# Shaping a helical minibinder for a flavin reductase

This site on a flavin reductase from Micromonosporaceae poses a mixed chemical problem. Its helices expose methionine, leucine and alanine, bordered by acidic residues, arginines and loop backbone. A binder has to cover the greasy centre while accommodating that polar rim.

Target sequence: MVGPWARWERHVARRRARERGTDGQHVPTETYACRECEHDWPCAPARLSLLIGFDGDRVGLMMYLAAHLARALEALPDRHPALVVGQIIYWVPRRR

Starting minibinder, 64 residues: VSSLEIAHLIIRNATRKGMSIMPSIVKSKKSLSEDEEDELVDMFIDGLDDALEEAEKVLEEDEQ

Predicted complex (target, then binder):
Amino acid sequence: MVGPWARWERHVARRRARERGTDGQHVPTETYACRECEHDWPCAPARLSLLIGFDGDRVGLMMYLAAHLARALEALPDRHPALVVGQIIYWVPRRR
Amino acid sequence: VSSLEIAHLIIRNATRKGMSIMPSIVKSKKSLSEDEEDELVDMFIDGLDDALEEAEKVLEEDEQ
Repeated sequence: MVGPWARWERHVARRRARERGTDGQHVPTETYACRECEHDWPCAPARLSLLIGFDGDRVGLMMYLAAHLARALEALPDRHPALVVGQIIYWVPRRR
Repeated sequence: VSSLEIAHLIIRNATRKGMSIMPSIVKSKKSLSEDEEDELVDMFIDGLDDALEEAEKVLEEDEQ
């Protein structure tokens, strides 16, 4: 029986997730799509957040992304590995 | 075991090797200059580039 109470319960659950800081974040799902916008992760907002959060720590950023690359390769066994590396690593700005 | 699975393994192995090497180098130094950081990042990327070249050869061999 679906009614107004069920919609209220879903509203409360979403508000609790926001209060814990787990809602509204651009983080990867198990398929490496963005949980918020469903583009390939890291999506544009996630990329900006990573560059800002790791500003001045290029090794730290690369280590963080390398861990995700390992997981993404397992999660996307049918995607060409060059595309997975491009998605996770190669978007990072480099000096020439 | 398919060529695609082998290609994925090649990249996973290169990734884990880089994840093992970079922390060891950082830990052995008190601080890194910006150029030293760039060299470590470039070394990791070069390892991935080399691994992708190896993976491409594996995938091309299946076409024959």

All structures and outcomes here are predicted by a model rather than measured, so real binding may differ.

The binder meets the site with two helices. Each variant is compared with the baseline, the best design so far, and its mutations are kept only if it ranks higher. Residues belong to the binder unless marked as the target's.

## 1. I11Y and M22W

Together, I11Y and M22W are predicted to weaken binding greatly. On helix 1, Y11 keeps isoleucine's contacts with target L73 and P81 and adds V85, while W22 extends from target M63 to V59 and M62. However, P23 loses target M63, and L52 loses target A82 and V85. The larger rings may push other side chains away, though neither can be blamed alone.

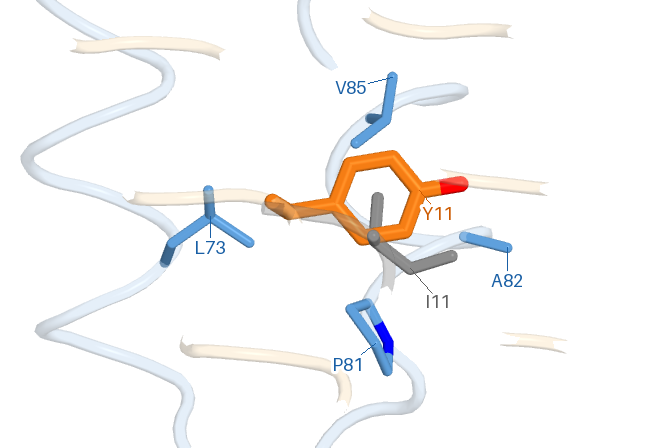
I11Y, with the old side chain in gray, the new one in orange, and target L73, P81, A82 and V85 in blue. The close-ups each come from a single predicted structure, whose polar contacts are dashed; the text counts only contacts that most of the models share.

## 2. H8Y

H8Y ranks lower than the baseline. The helix 1 histidine hydrogen-bonds to the target backbone at L73, P77 and R79. Tyrosine instead lies against target L73 and E74, bonding to the latter's backbone, and L4 loses target D78. The longer ring probably fits this turn less well.

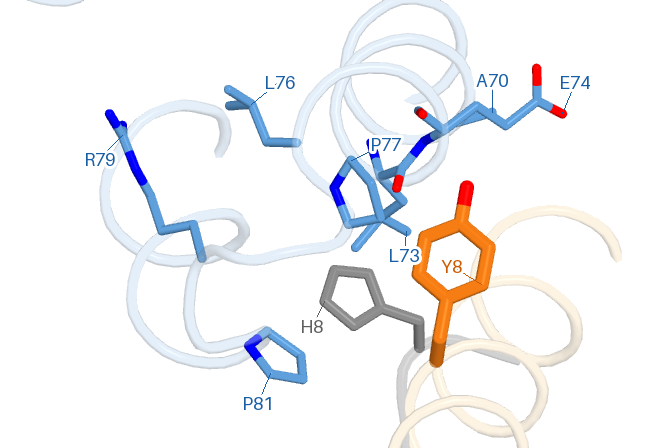
H8Y beside target L73, E74, P77, R79 and P81.

## 3. V26K

V26K leaves the ranking about the same. The helix 1 valine only grazes target V59, and lysine only grazes target D57, so neither seems to contribute much.

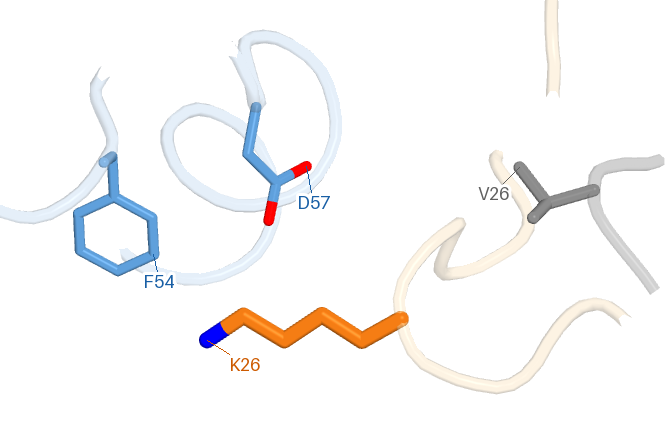
V26K near target F54 and D57, with the old binder laid onto the new pose.

## 4. F44V

With F44V, the design is less likely to bind, by the model. Phenylalanine on helix 2 spans target M62 and A66, whereas valine reaches only M62. T15 gains target A70, but that apparently cannot offset the poorer cover of the hydrophobic centre.

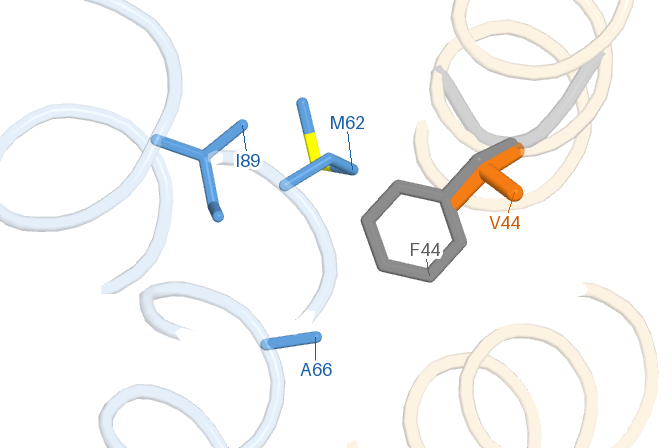
F44V facing target M62, A66 and I89.

## 5. D38Y

D38Y is predicted to be harmless, with no gain. The helix 2 aspartate forms salt bridges with target R58 and R95. Tyrosine rests against both arginines and hydrogen-bonds to R58, which may compensate for the lost charge pairing.

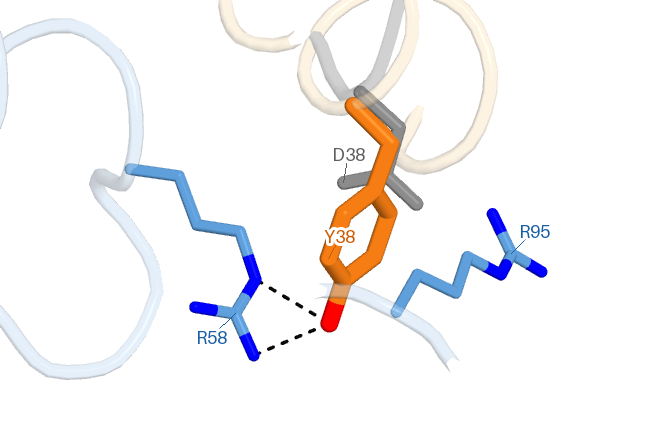
D38Y with target R58 and R95.

## 6. H8M, G18R and P23Y

The helix 1 mutations H8M, G18R and P23Y rank about level with the baseline. M8 gives up histidine's hydrogen bonds but nestles against target L73, P77 and P81. Position 18 remains without steady contact, and Y23 meets target M63 as proline does. Nearby hydrophobic contacts are both gained and lost. Flexible methionine may suit position 8 better than tyrosine, although its companions could mask a cost.

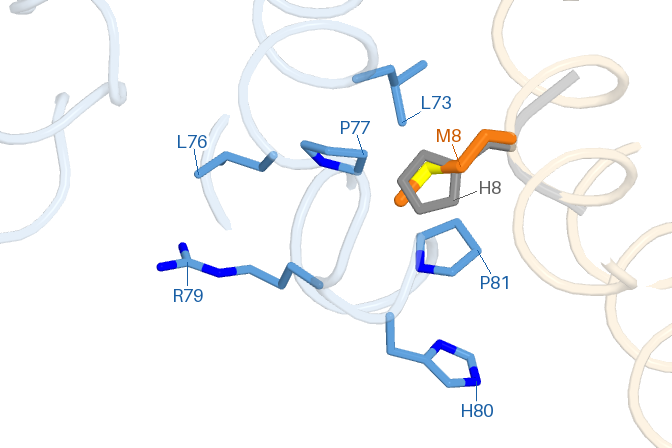
H8M among target L73, P77, R79 and P81.

## 7. L40R, L48Y and L52I

A variant carrying L40R, L48Y and L52I on helix 2 is inferior by the score. R40 abandons leucine's contact with target V59. Y48 retains target L69 and I89 and adds V85 and Y90, while I52 keeps the same partners. Despite gains elsewhere, T15 loses target L69. Lost packing at position 40 or crowding at 48 could be responsible.

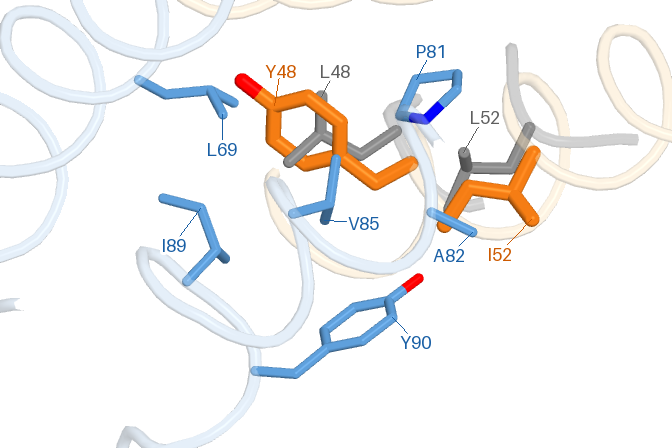
L48Y and L52I against target L69, A82, V85, I89 and Y90.

## 8. R12N

R12N makes little difference to predicted binding. Arginine on helix 1 forms a salt bridge with target E74, while the shorter asparagine touches target L73 instead. The bridge seems dispensable, as is common when water competes for surface charges.

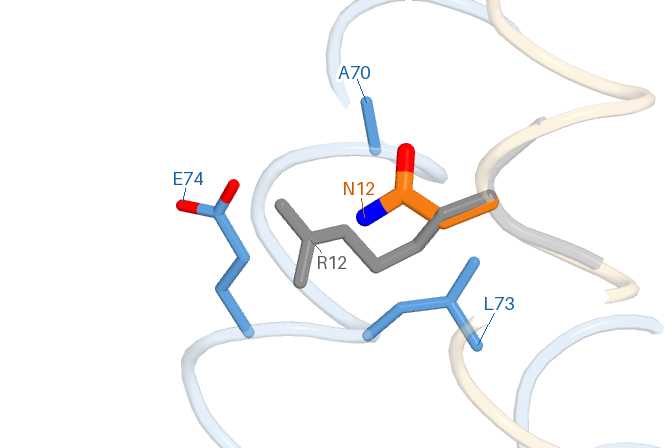
R12N near target A70, L73 and E74.

## 9. E34Q

By the score, E34Q is neither superior nor inferior. Both side chains sit on helix 2 and merely brush target R95. E37 gains a hydrogen bond to the backbone of target R58, without evident benefit.

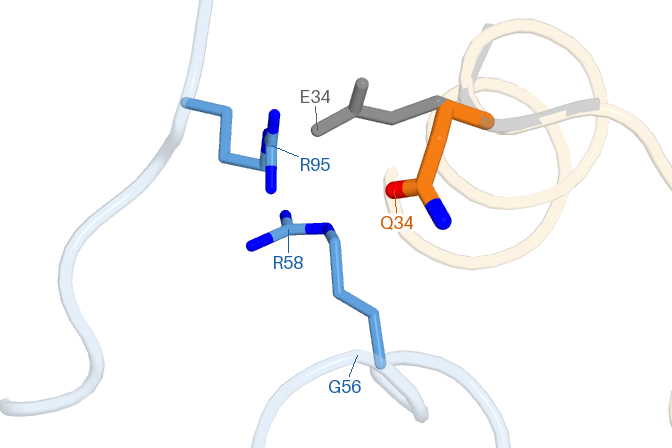
E34Q with target G56, R58 and R95.

## 10. I11V and E37Q

Pairing I11V with E37Q is predicted to strengthen binding, and both enter the baseline. The smaller V11 still touches target L73 and P81. On helix 2, E37 holds a negative charge close to target D57, whereas neutral Q37 hydrogen-bonds to the target backbone at G56, R58 and V59. Binder E56 also gains a hydrogen bond to target H80. Trading repulsion for an amide that can donate hydrogen bonds is the likeliest explanation, but E37Q is not tested alone.

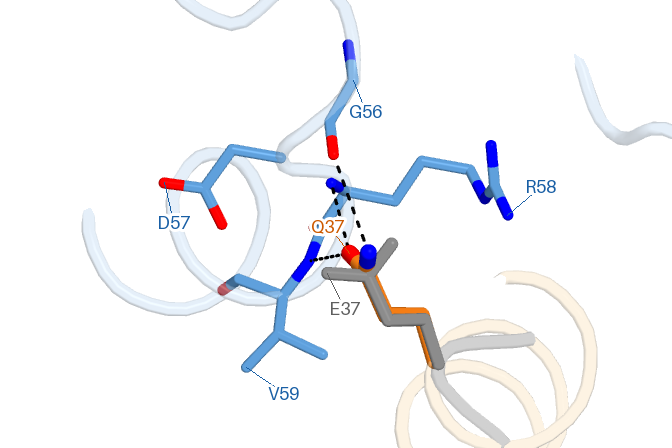
E37Q beside target G56, D57, R58 and V59.

## 11. M19I

With M19I, the design is about as likely to bind, by the model. The helix 1 methionine covers target A66 and A67, and isoleucine only A66. New contacts from F44 to target M63 and from I45 to target M62 may balance the loss.

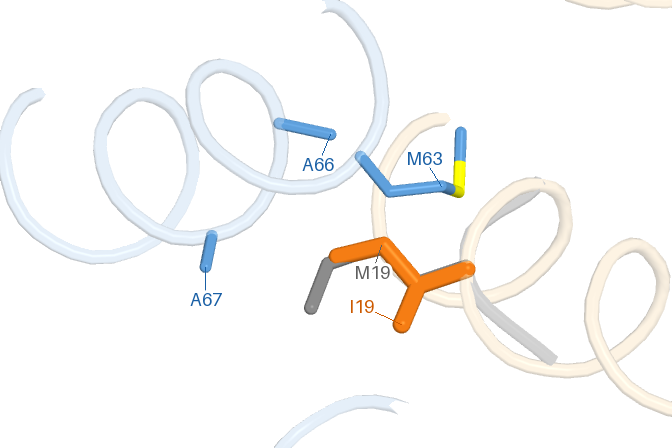
M19I near target M63, A66 and A67, with the old binder superimposed on the new pose.

## 12. L4V, T15V and E34Q

The combination of L4V, T15V and E34Q is predicted to be harmful. Early in helix 1, V4 loses leucine's contact with target D78 and only skims P77. V15 keeps threonine's partners, target A66 and L69, and Q34 gains a hydrogen bond to the backbone of target G56. Since E34Q alone is neutral on the earlier baseline, suspicion falls on the valines.

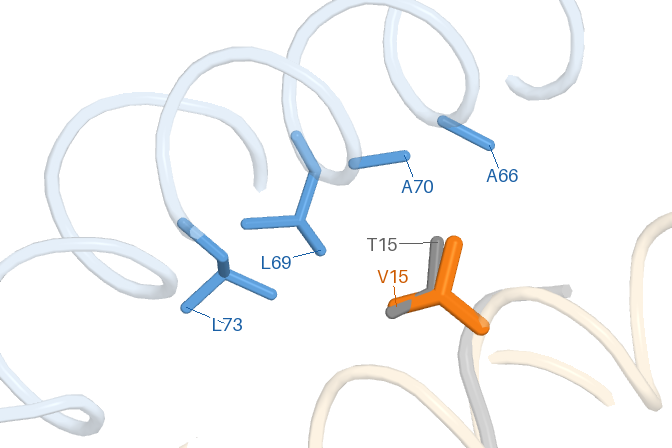
T15V facing target A66, L69, A70 and L73.

## 13. V1P, R12F and E56Q

The variant with V1P, R12F and E56Q ranks higher and becomes the baseline. Position 1 has no lasting target contact before or after. F12 gives up the salt bridge to target E74 but stays against L73 and E74 and adds A70, plausibly covering this helical patch better. On helix 2, Q56 retains only a light touch on target H80 in place of a hydrogen bond, while E34 gains a salt bridge with target R58. The individual contributions cannot be separated.

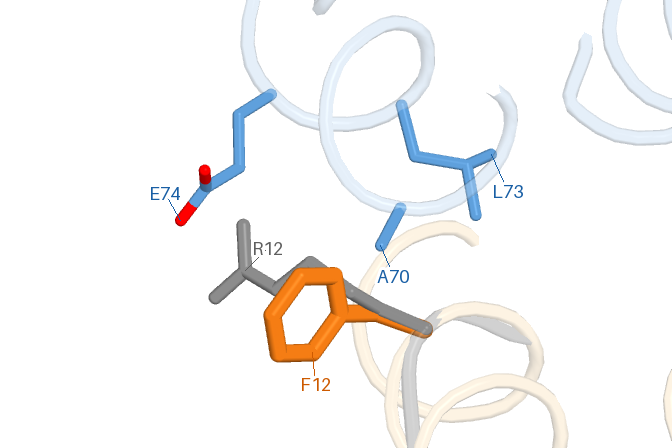
R12F against target A70, L73 and E74.

## 14. L4F and L52Y

Introducing L4F and L52Y makes the design far less likely to bind, by the model. F4 spreads from target D78 across the loop from P77 to P81. Yet Y52 keeps only target A82, losing P81, V85 and Y90, and E34 loses its salt bridge to target R58. Tyrosine may be too large for leucine's niche, or F4 may shift the binder.

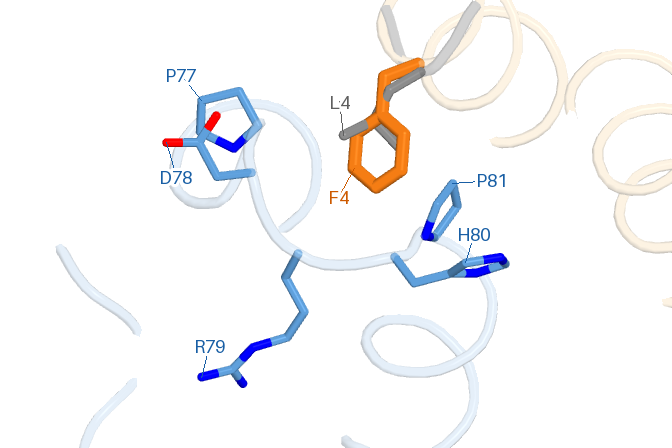
L4F along target P77, D78, R79, H80 and P81.

## 15. V26K

On the present baseline, V26K is predicted to be harmless but no help. Valine now rests against target V59, and lysine has no steady partner, which suggests that this contact matters little.

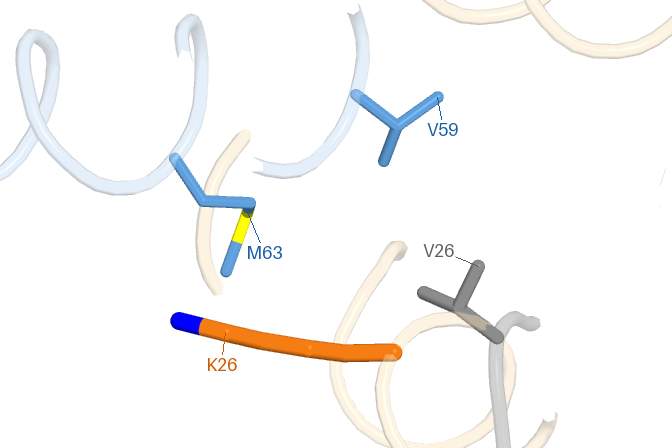
V26K near target V59 and M63.

## 16. E34A, L48Y and D49L

Combined, E34A, L48Y and D49L rank far lower. A34 loses the salt bridges to target R58 and R95, and Y48 trades target I89 for V85. L49 touches target Y90 but cannot make aspartate's hydrogen bond to it, and L52 loses that tyrosine too. Both variants containing L48Y fare worse, which hints at crowding, though the lost polar contacts could also explain this result.

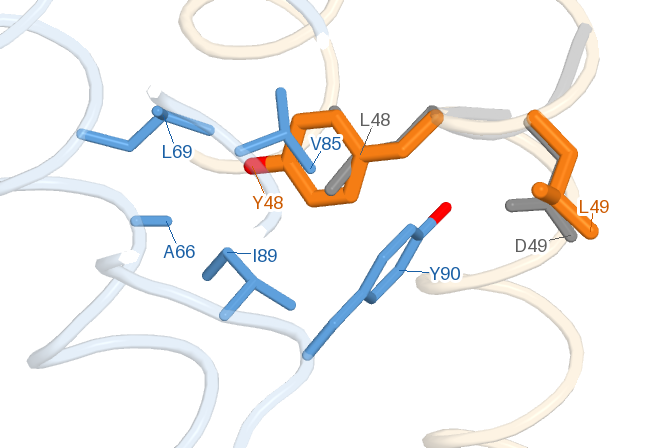
L48Y and D49L with target L69, V85, I89 and Y90.

## 17. K30G

K30G is predicted to be helpful and is kept. Neither residue makes steady target contact from the loop between the binder's helices, although M22 gains target M62. The contacts do not clearly explain the improvement. Glycine's backbone freedom may ease the turn.

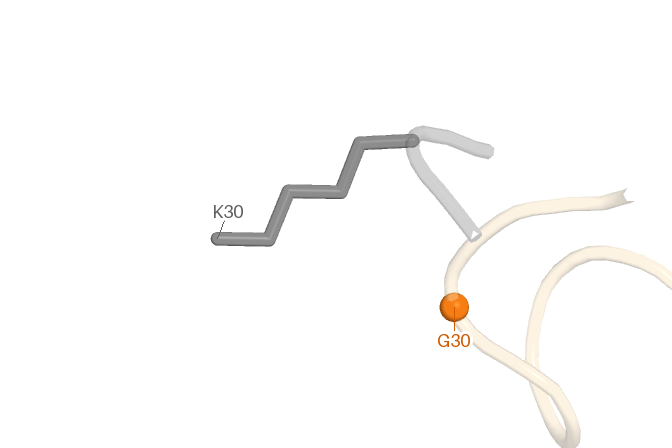
K30G, with the old binder laid onto the new pose and no target residue close enough to draw.

## The resulting design

The best design overall carries V1P, I11V, R12F, K30G, E37Q and E56Q. It ranks far higher than the start, and its interface is predicted with confidence.

Final sequence: PSSLEIAHLIVFNATRKGMSIMPSIVKSKGSLSEDEQDELVDMFIDGLDDALEEAQKVLEEDEQ

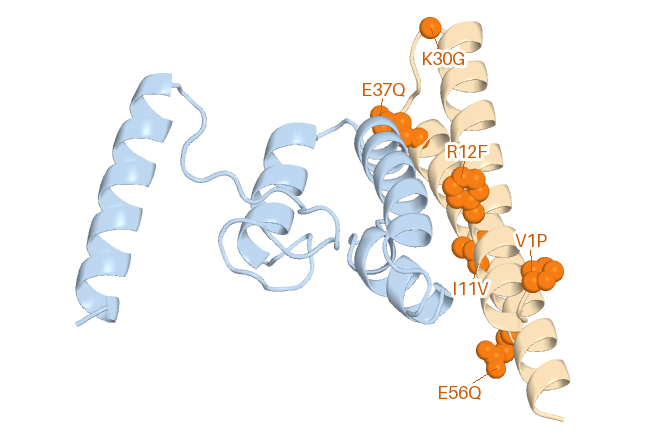
The final complex, with the target in pale blue, the binder in pale orange and side chains that differ from the start as orange spheres.

## What this target wants

The predictions favor a closely fitted hydrophobic centre. A large ring at position 44 covers target M62 and A66, with T15, M19, M22 and V41 nearby. Leucine at 48 meets target L69 and I89, and leucine at 52 meets target P81, A82, V85 and Y90. Beside target L73, a compact aliphatic residue at 11 and phenylalanine at 12 both belong to improved combinations.

At the rim, the favored design hydrogen-bonds to the target backbone through H8 and neutral Q37. D38 and D42 pair with target arginines, D49 bonds to target Y90, and Q56 bonds to target H80 in the final model. Not every salt bridge appears necessary, since positions 12 and 38 tolerate losing theirs. Away from the interface, glycine is preferred to lysine at 30.

The predictions argue against tyrosine at 8 and against shrinking F44. Less certainly, because the mutations come in groups, they disfavor a negative charge near target D57, arginine at 40, leucine at 49, and bulky aromatics at 4, 11, 22, 48 or 52, where new contacts can come at the expense of existing ones.